# Designing a nanobody against a DUF6878 protein

The target was a DUF6878 domain-containing protein from Rhodobacterales.

Target sequence: MTNPQIDYAALAAEWRAERETSLKASREALVAQLRTLGISEVTAEYEGYGDSGNVEDVTVQPVEVKLPEALATEVGDFAWSLAYHHHPGFENNEGGYGTLTWDIAADSITLDHADRFVDCSHSYDEGL

Starting nanobody, numbered sequentially along the chain: EVQLVESGGGLVQAGGSLRLSCVASGITDSSRMMAWYRQPPGNERDWVATIYDDLTTDADSVKGRFTVSRDNAKNTLYLQMNSLEPEDTATYYCWDLRNKIWGQGTLVTVSS

Here is the predicted structure of the unmutated complex.
């Protein structure tokens, strides 16, 4: 049901564009700081289920570099936001999970993402 | 509600200096990570400098000429721009990483 005074498609496109701009800015600021700390790779694991979710583990290479807690929080928030941008609503129902791997030197990100779903097994019996 | 307001832009001759300010309002705690970006006419918005607590990082194009700093008591982020070149002409924006917000921008024009 659409309100003729509201173009929901235009609003959705506008919100998506704003989210992309915010993600780009966050990525640029974070990669700059991570490089300053001598970090070459970031791995963040995320999971969503029951309309909720989090990023449990943010780890870095080399392993001896200490990632300040506040920066780890921002990296985790970024990972969640990026996963949601590419897989909107993945945390609903059966949920989804994945791993963000970020090559800091190249500024290259991969998402290895999985969505969970319910499937049905059917059987048929005769001659009973 | 967080708002960012940039100021200090204007017209300056090449080789000159300007100091930009970004005042944050509605923040109960100072944001730990903030950044400056610039958008040259007809181009995309480019990263300039970031500050996280006392640690600063600058883009190569401004290294040695620009200094980012802040005054937490005034909730103000600064960009000191020295040895300005015409290529530095752009609208300058501040960015608050935690709150994911931009200011309105302040125009810097460097004439030769």
């Amino acid at each position: 049901m659409t309100n003729p005074q509201i173009d929901y498609a235009a609003l959705a496109a506008e919100w998506r564009a704003e989210r992309e701009t915010s993600l780009k800015a966050s990525r640029e600021a974070l990669v700059a700081q991570l490089r300053t700390l001598g970090i070459s790779e970031v791995t963040a694991e995320y999971e969503g289920y029951g309309d909720s979710g989090n990023v449990e583990d943010v780890t870095v290479q080399p392993v001896e570099v200490k990632l300040p807690e506040a920066l780890a929080t921002e990296v985790g928030d970024f990972a969640w936001s990026l996963a949601y941008h590419h897989h909107p609503g993945f945390e609903n129902n059966e949920g989804g999970y994945g791993t963000l791997t970020w090559d800091i030197a190249a500024d290259s990100i991969t998402l290895d993402h999985a969505d969970r779903f319910v499937d049905c097994s059917h059987s048929y019996d005769e001659g009973l | 509600e967080v708002q960012l307001v940039e100021s200090g832009g204007g017209l300056v001759q090449a080789g000159g200096s300007l100091r930009l300010s970004c005042v944050a309002s509605g923040i109960t705690d100072s944001s730990r990570m903030m950044a400056w970006y610039r958008q040259p006419p007809g181009n995309e918005r480019d990263w300039v400098a970031t500050i996280y607590d006392d640690l600063t990082t600058d883009a190569d194009s401004v290294k040695g000429r620009f200094t980012v700093s802040r005054d937490n008591a005034k909730n103000t982020l600064y960009l000191q721009m020295n040895s300005l070149e015409p290529e530095d002409t752009a609208t300058y924006y501040c960015w608050d990483l935690r709150n994911k917000i931009w200011g309105q921008g302040t125009l810097v024009t460097v004439s030769s």

All structures and outcomes here come from a prediction model, and real binding may differ.

## CDR3 and its neighboring loops

The first candidate, R32V+R98H, was neither favored nor disfavored by the calculation, and the starting design was kept. In the binder's CDR1, R32 had rested against target A70, whereas valine found no lasting partner. In CDR3, histidine traded the salt bridges from R98 to target E74 and D77 for a hydrogen bond and packing with E74. Neither arginine therefore seemed indispensable.

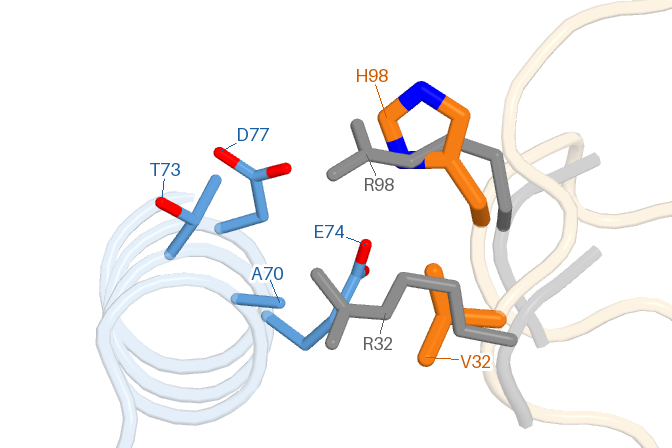
R98H and R32V near target A70, E74 and D77, with old side chains gray, new ones orange and target residues blue. In every panel, a dashed line is a polar contact in that particular model; the text goes by what most predictions agree on, which may be fewer bonds.

The calculation disfavored R32P+L97Q. Binder L97, in CDR3, had lain against target S26, L30 and E74. Glutamine made that position polar and proline restricted the CDR1 backbone, but the model could not place this binder reliably, leaving the cause open.

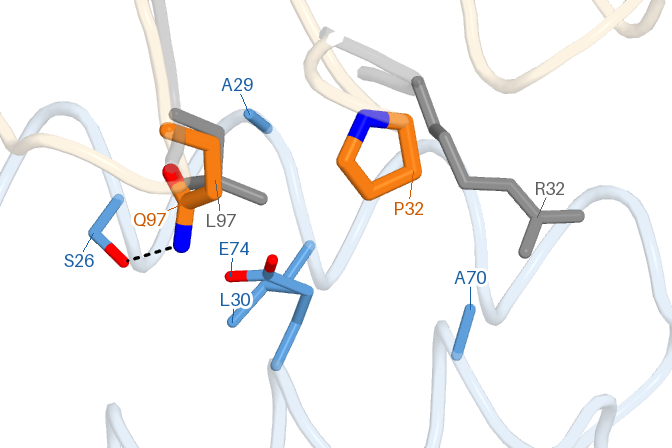
L97Q and R32P with target S26, L30, A70 and E74.

Y52I+W95N+R98Y+K100S was also disfavored. It altered the CDR2 contact with target Q33 and removed the CDR3 tryptophan covering target S22 and A25. It also took away two positive charges near target E74. With no dependable complex, these effects could not be separated.

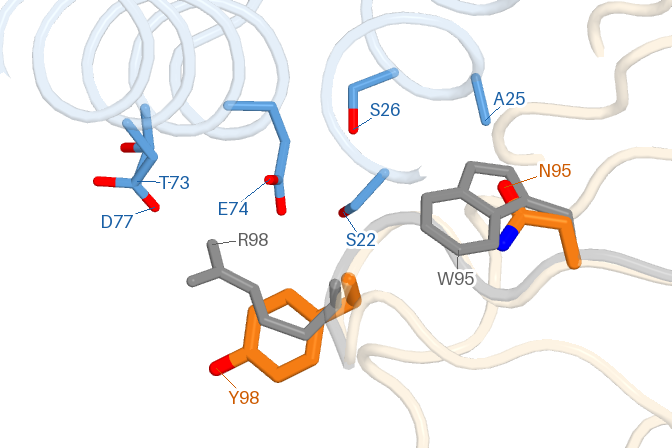
R98Y and W95N laid onto the earlier pose, near target S22, A25, E74 and D77.

T50V+Y52I+L55N+W95T left the calculation indifferent and was not kept. The binder shifted: in CDR2, V50 still touched target A29 and Q33, I52 reached target A70 and L71 as well as Q33, and N55 retained the backbone hydrogen bond to Q33. The small T95 lost the tryptophan's contacts, a loss that the new contacts may have offset.

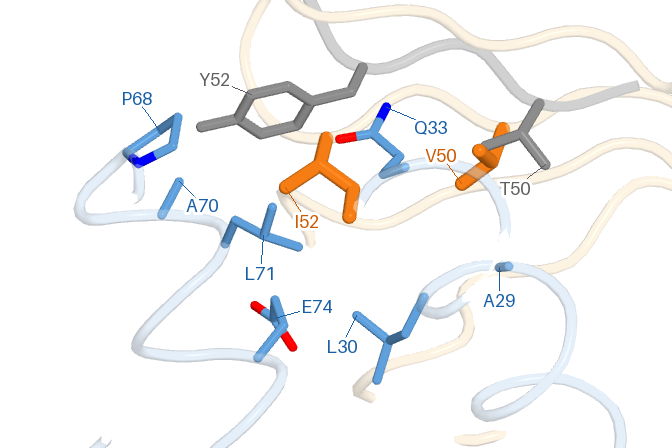
Y52I and T50V beside target A29, Q33, A70 and L71.

For L97N alone, the calculation showed no preference, so the starting design remained. Asparagine exchanged leucine's packing for hydrogen bonds to target S26 and E74, while binder R98 lost its salt bridge to E74. This site could evidently accommodate a small polar side chain.

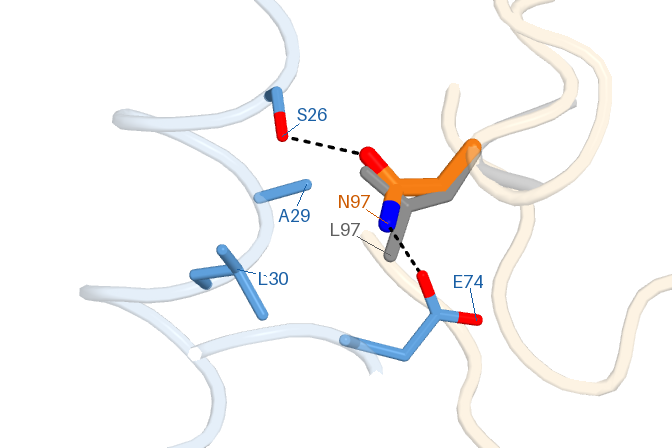
L97N with target S26, L30 and E74.

R32E+L55R+T57L+L97R was disfavored, and its position on the target was uncertain. Binder T57, in CDR2, had touched target A32 and hydrogen-bonded to target T36, a bond leucine's side chain cannot make. The other replacements reversed one charge and put long, charged side chains in place of two contacting leucines.

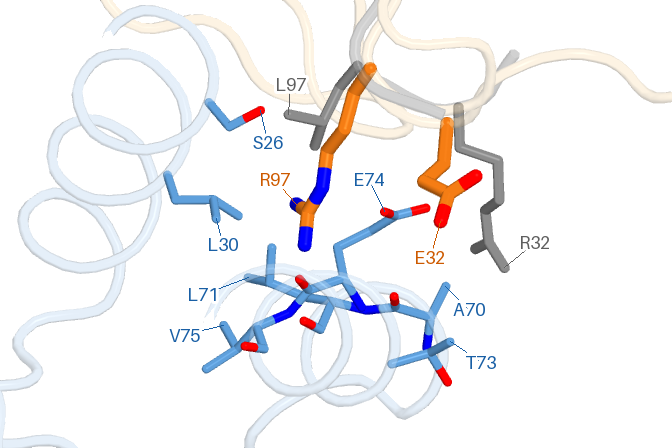
L97R and R32E laid onto the earlier pose, near target S26, L30, A70 and E74.

## CDR2 and the flanking contacts

The calculation went against Y52N+L55G. Binder Y52 and L55 had leaned on target Q33 and T36, respectively. Shrinking both may have removed too much surface, and glycine may have loosened the loop, although no trustworthy arrangement emerged to confirm this.

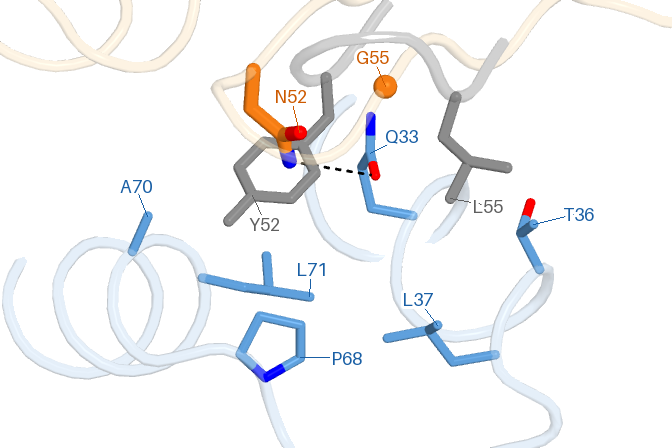
Y52N and L55G near target Q33, T36 and L37.

T50P+K100E was disfavored too, with no reliable placement. Proline could have distorted the strand where binder T50 met target A29 and Q33. Binder K100, in CDR3, had only grazed target S22, S26 and E74, but glutamate there might have been repelled by E74.

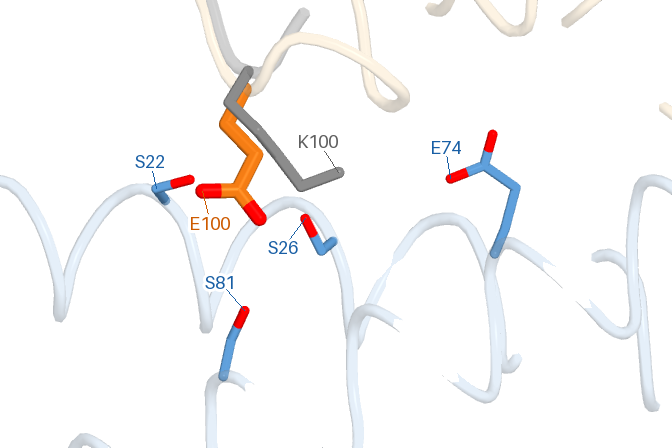
K100E laid onto the earlier pose, near target S22, S26 and E74.

With R32K+R98F, the result was again a disfavored candidate that could not be positioned with confidence. Lysine preserved the CDR1 charge, while phenylalanine gave up the salt bridges to target E74 and D77. Since histidine had been tolerated at binder position 98, the difficulty may have been a wholly nonpolar ring beside those acids.

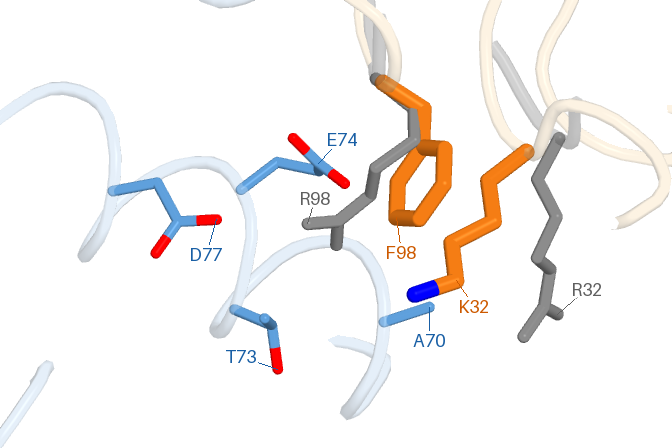
R98F and R32K near target A70, E74 and D77.

The calculation strongly disfavored Y52K+T57N. These replacements changed the binder's contacts with target A32, Q33 and T36 at once, putting a flexible positive side chain where a ring had been. The complex was too uncertain to explain the size of the setback.

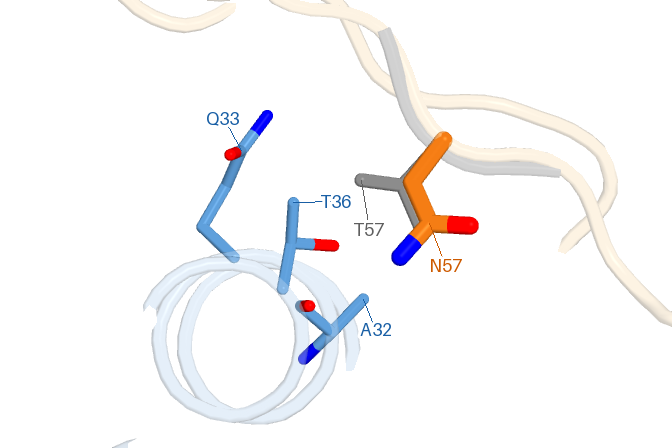
T57N laid onto the earlier pose, beside target A32, Q33 and T36.

## CDR1 and CDR3 against the target helices

M33L was favored by the calculation and became the best design so far. This CDR1 methionine had touched target A29, L30 and Q33, whereas leucine touched only Q33, so the contacts did not explain the gain. A less flexible hydrophobic side chain may simply have suited the space.

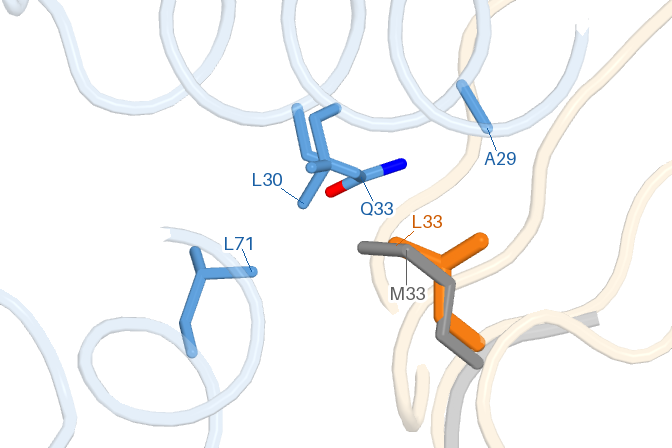
M33L beside target A29, L30 and Q33.

Built on that design, I51V+K100V was strongly disfavored and gave no credible complex. Binder I51 had only brushed target Q33, and K100 was similarly peripheral, so lost contacts offered little explanation. Altered loop support or the missing positive charge near target E74 may have mattered.

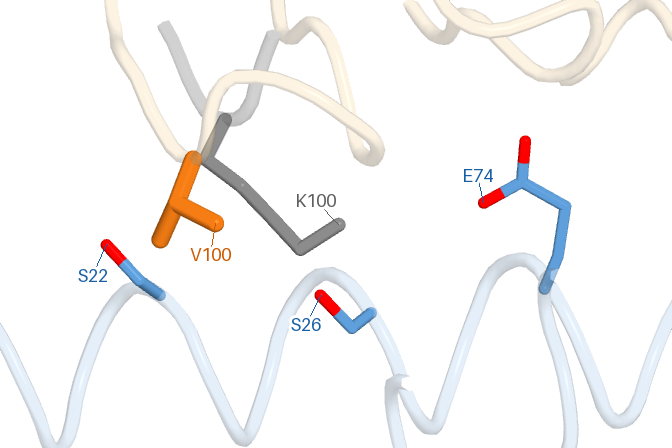
K100V near target S22, S26 and E74.

The calculation also came down heavily against L97R+K100R. Lysine to arginine conserved the charge, but arginine at binder position 97 may have been too long for the space between target S26, L30 and E74. Without a settled pose, this remained an inference.

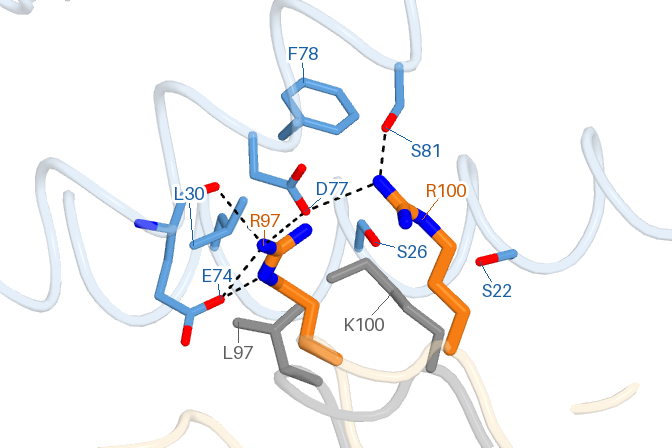
L97R and K100R near target S26, L30, E74 and S81.

L33E+W95Q was strongly disfavored, and the model could not seat it convincingly. Binder L33 had contacted target Q33, and W95 had covered target S22 and A25. Because an earlier candidate had tolerated losing the tryptophan, an acid near the nonpolar target A29 and L30 was a plausible cause, though it was not tested alone.

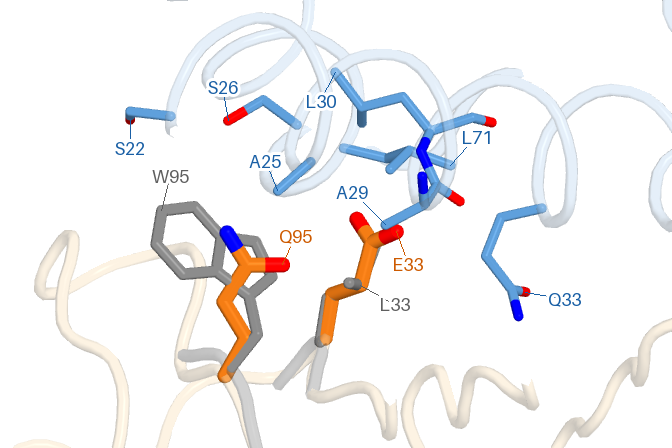
L33E and W95Q laid onto the earlier pose, near target S22, A25, L30 and Q33.

The calculation strongly favored D54Q+L97N, which became the best design so far. N97 hydrogen-bonded to target S26 and E74, and binder L33 gained contact with target L30. Binder R32 lost target A70, and R98 lost its salt bridge to target D77. Position 54 in CDR2 had no persistent target contact before or after. Since L97N alone had been neutral, the gain may have depended on L33, on removing the negative charge at 54, or on both.

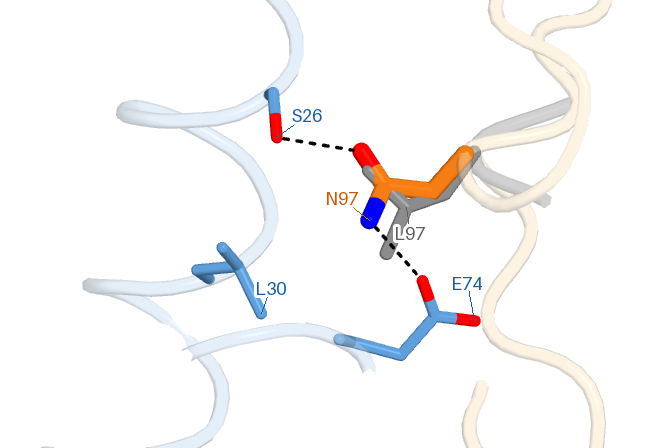
L97N between target S26, L30 and E74.

## Around target Q33 and S81

Added to that design, S31N+Y52S+T57D+K100R was favored, and all four replacements were carried forward. Binder Y52 had by then spread across target Q33, P68, A70 and L71, and serine exchanged that packing for a hydrogen bond to Q33. D57 also bonded to Q33, in place of threonine's bond to target T36. N31 in CDR1 newly touched target A70, R100 hydrogen-bonded to target S81, and binder L33 moved from Q33 to target E74. The added polar contacts may have outweighed the lost packing, but no single replacement could be credited.

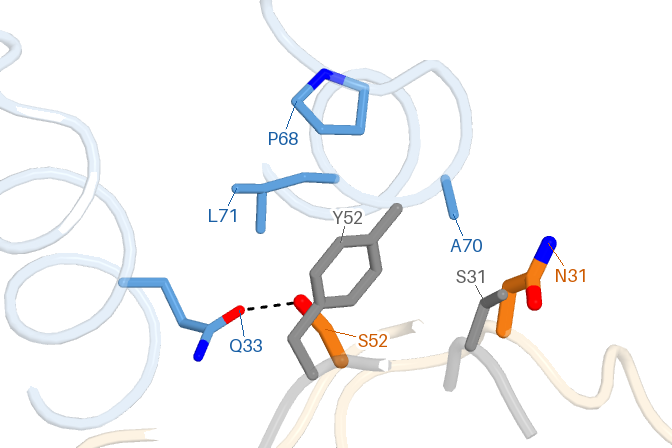
Y52S and S31N near target Q33, P68, A70 and L71.

D57Y was strongly disfavored by the calculation. Tyrosine still touched target A32 but lost aspartate's hydrogen bond and packing with target Q33. Binder S52 also lost its bond to Q33, and binder L55 lost its packing against Q33 and target T36. A new bond from binder R100 to the backbone of target D77 did not compensate. The large ring probably disrupted the fit of CDR2 as a whole.

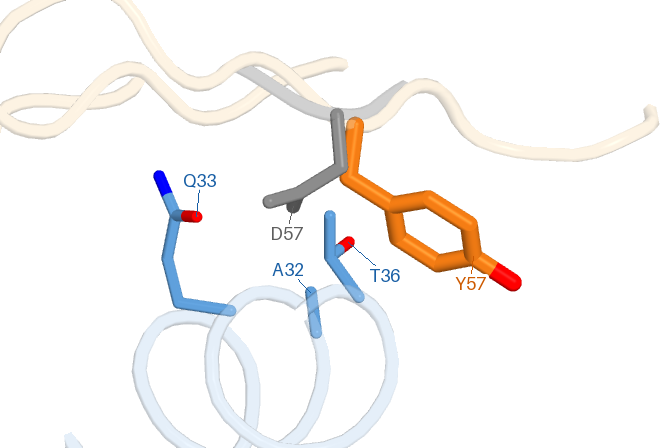
D57Y beside target A32, Q33 and T36.

## The whole interface

The best design overall carried S31N+M33L+Y52S+D54Q+T57D+L97N+K100R. The calculation strongly favored it over the start and modelled its interface with confidence.

Final sequence: EVQLVESGGGLVQAGGSLRLSCVASGITDSNRLMAWYRQPPGNERDWVATISDQLTDDADSVKGRFTVSRDNAKNTLYLQMNSLEPEDTATYYCWDNRNRIWGQGTLVTVSS

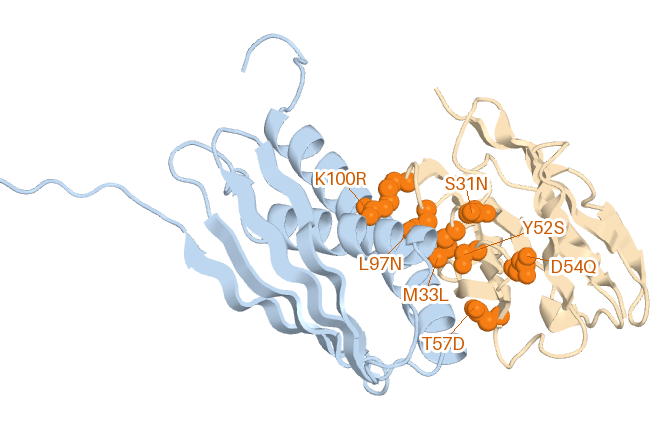
The final complex, with the target pale blue, the binder pale orange and side chains that differ from the start as orange spheres.

The predictions favor a binder that surrounds target Q33 with hydrogen bonds, from a small S52, a short acidic D57 and the backbone of L55. They favor leucine at binder position 33, against target A29, L30 and E74. In CDR3, the favored combination has a compact amide at 97 linking target S26 and E74, with arginines at 98 and 100 reaching target E74 and S81. The binder's aromatic Y37, W95 and W102 cover target A25, and its W47 covers target A32, although of these only W95 was varied.

The clearest thing to avoid is a bulky ring at binder position 57. More tentatively, since they appeared only in combinations, the predictions also argue against an acid at binder position 33, long polar side chains at 97, aromatic phenylalanine or tyrosine at 98, and loss of the positive charge at 100.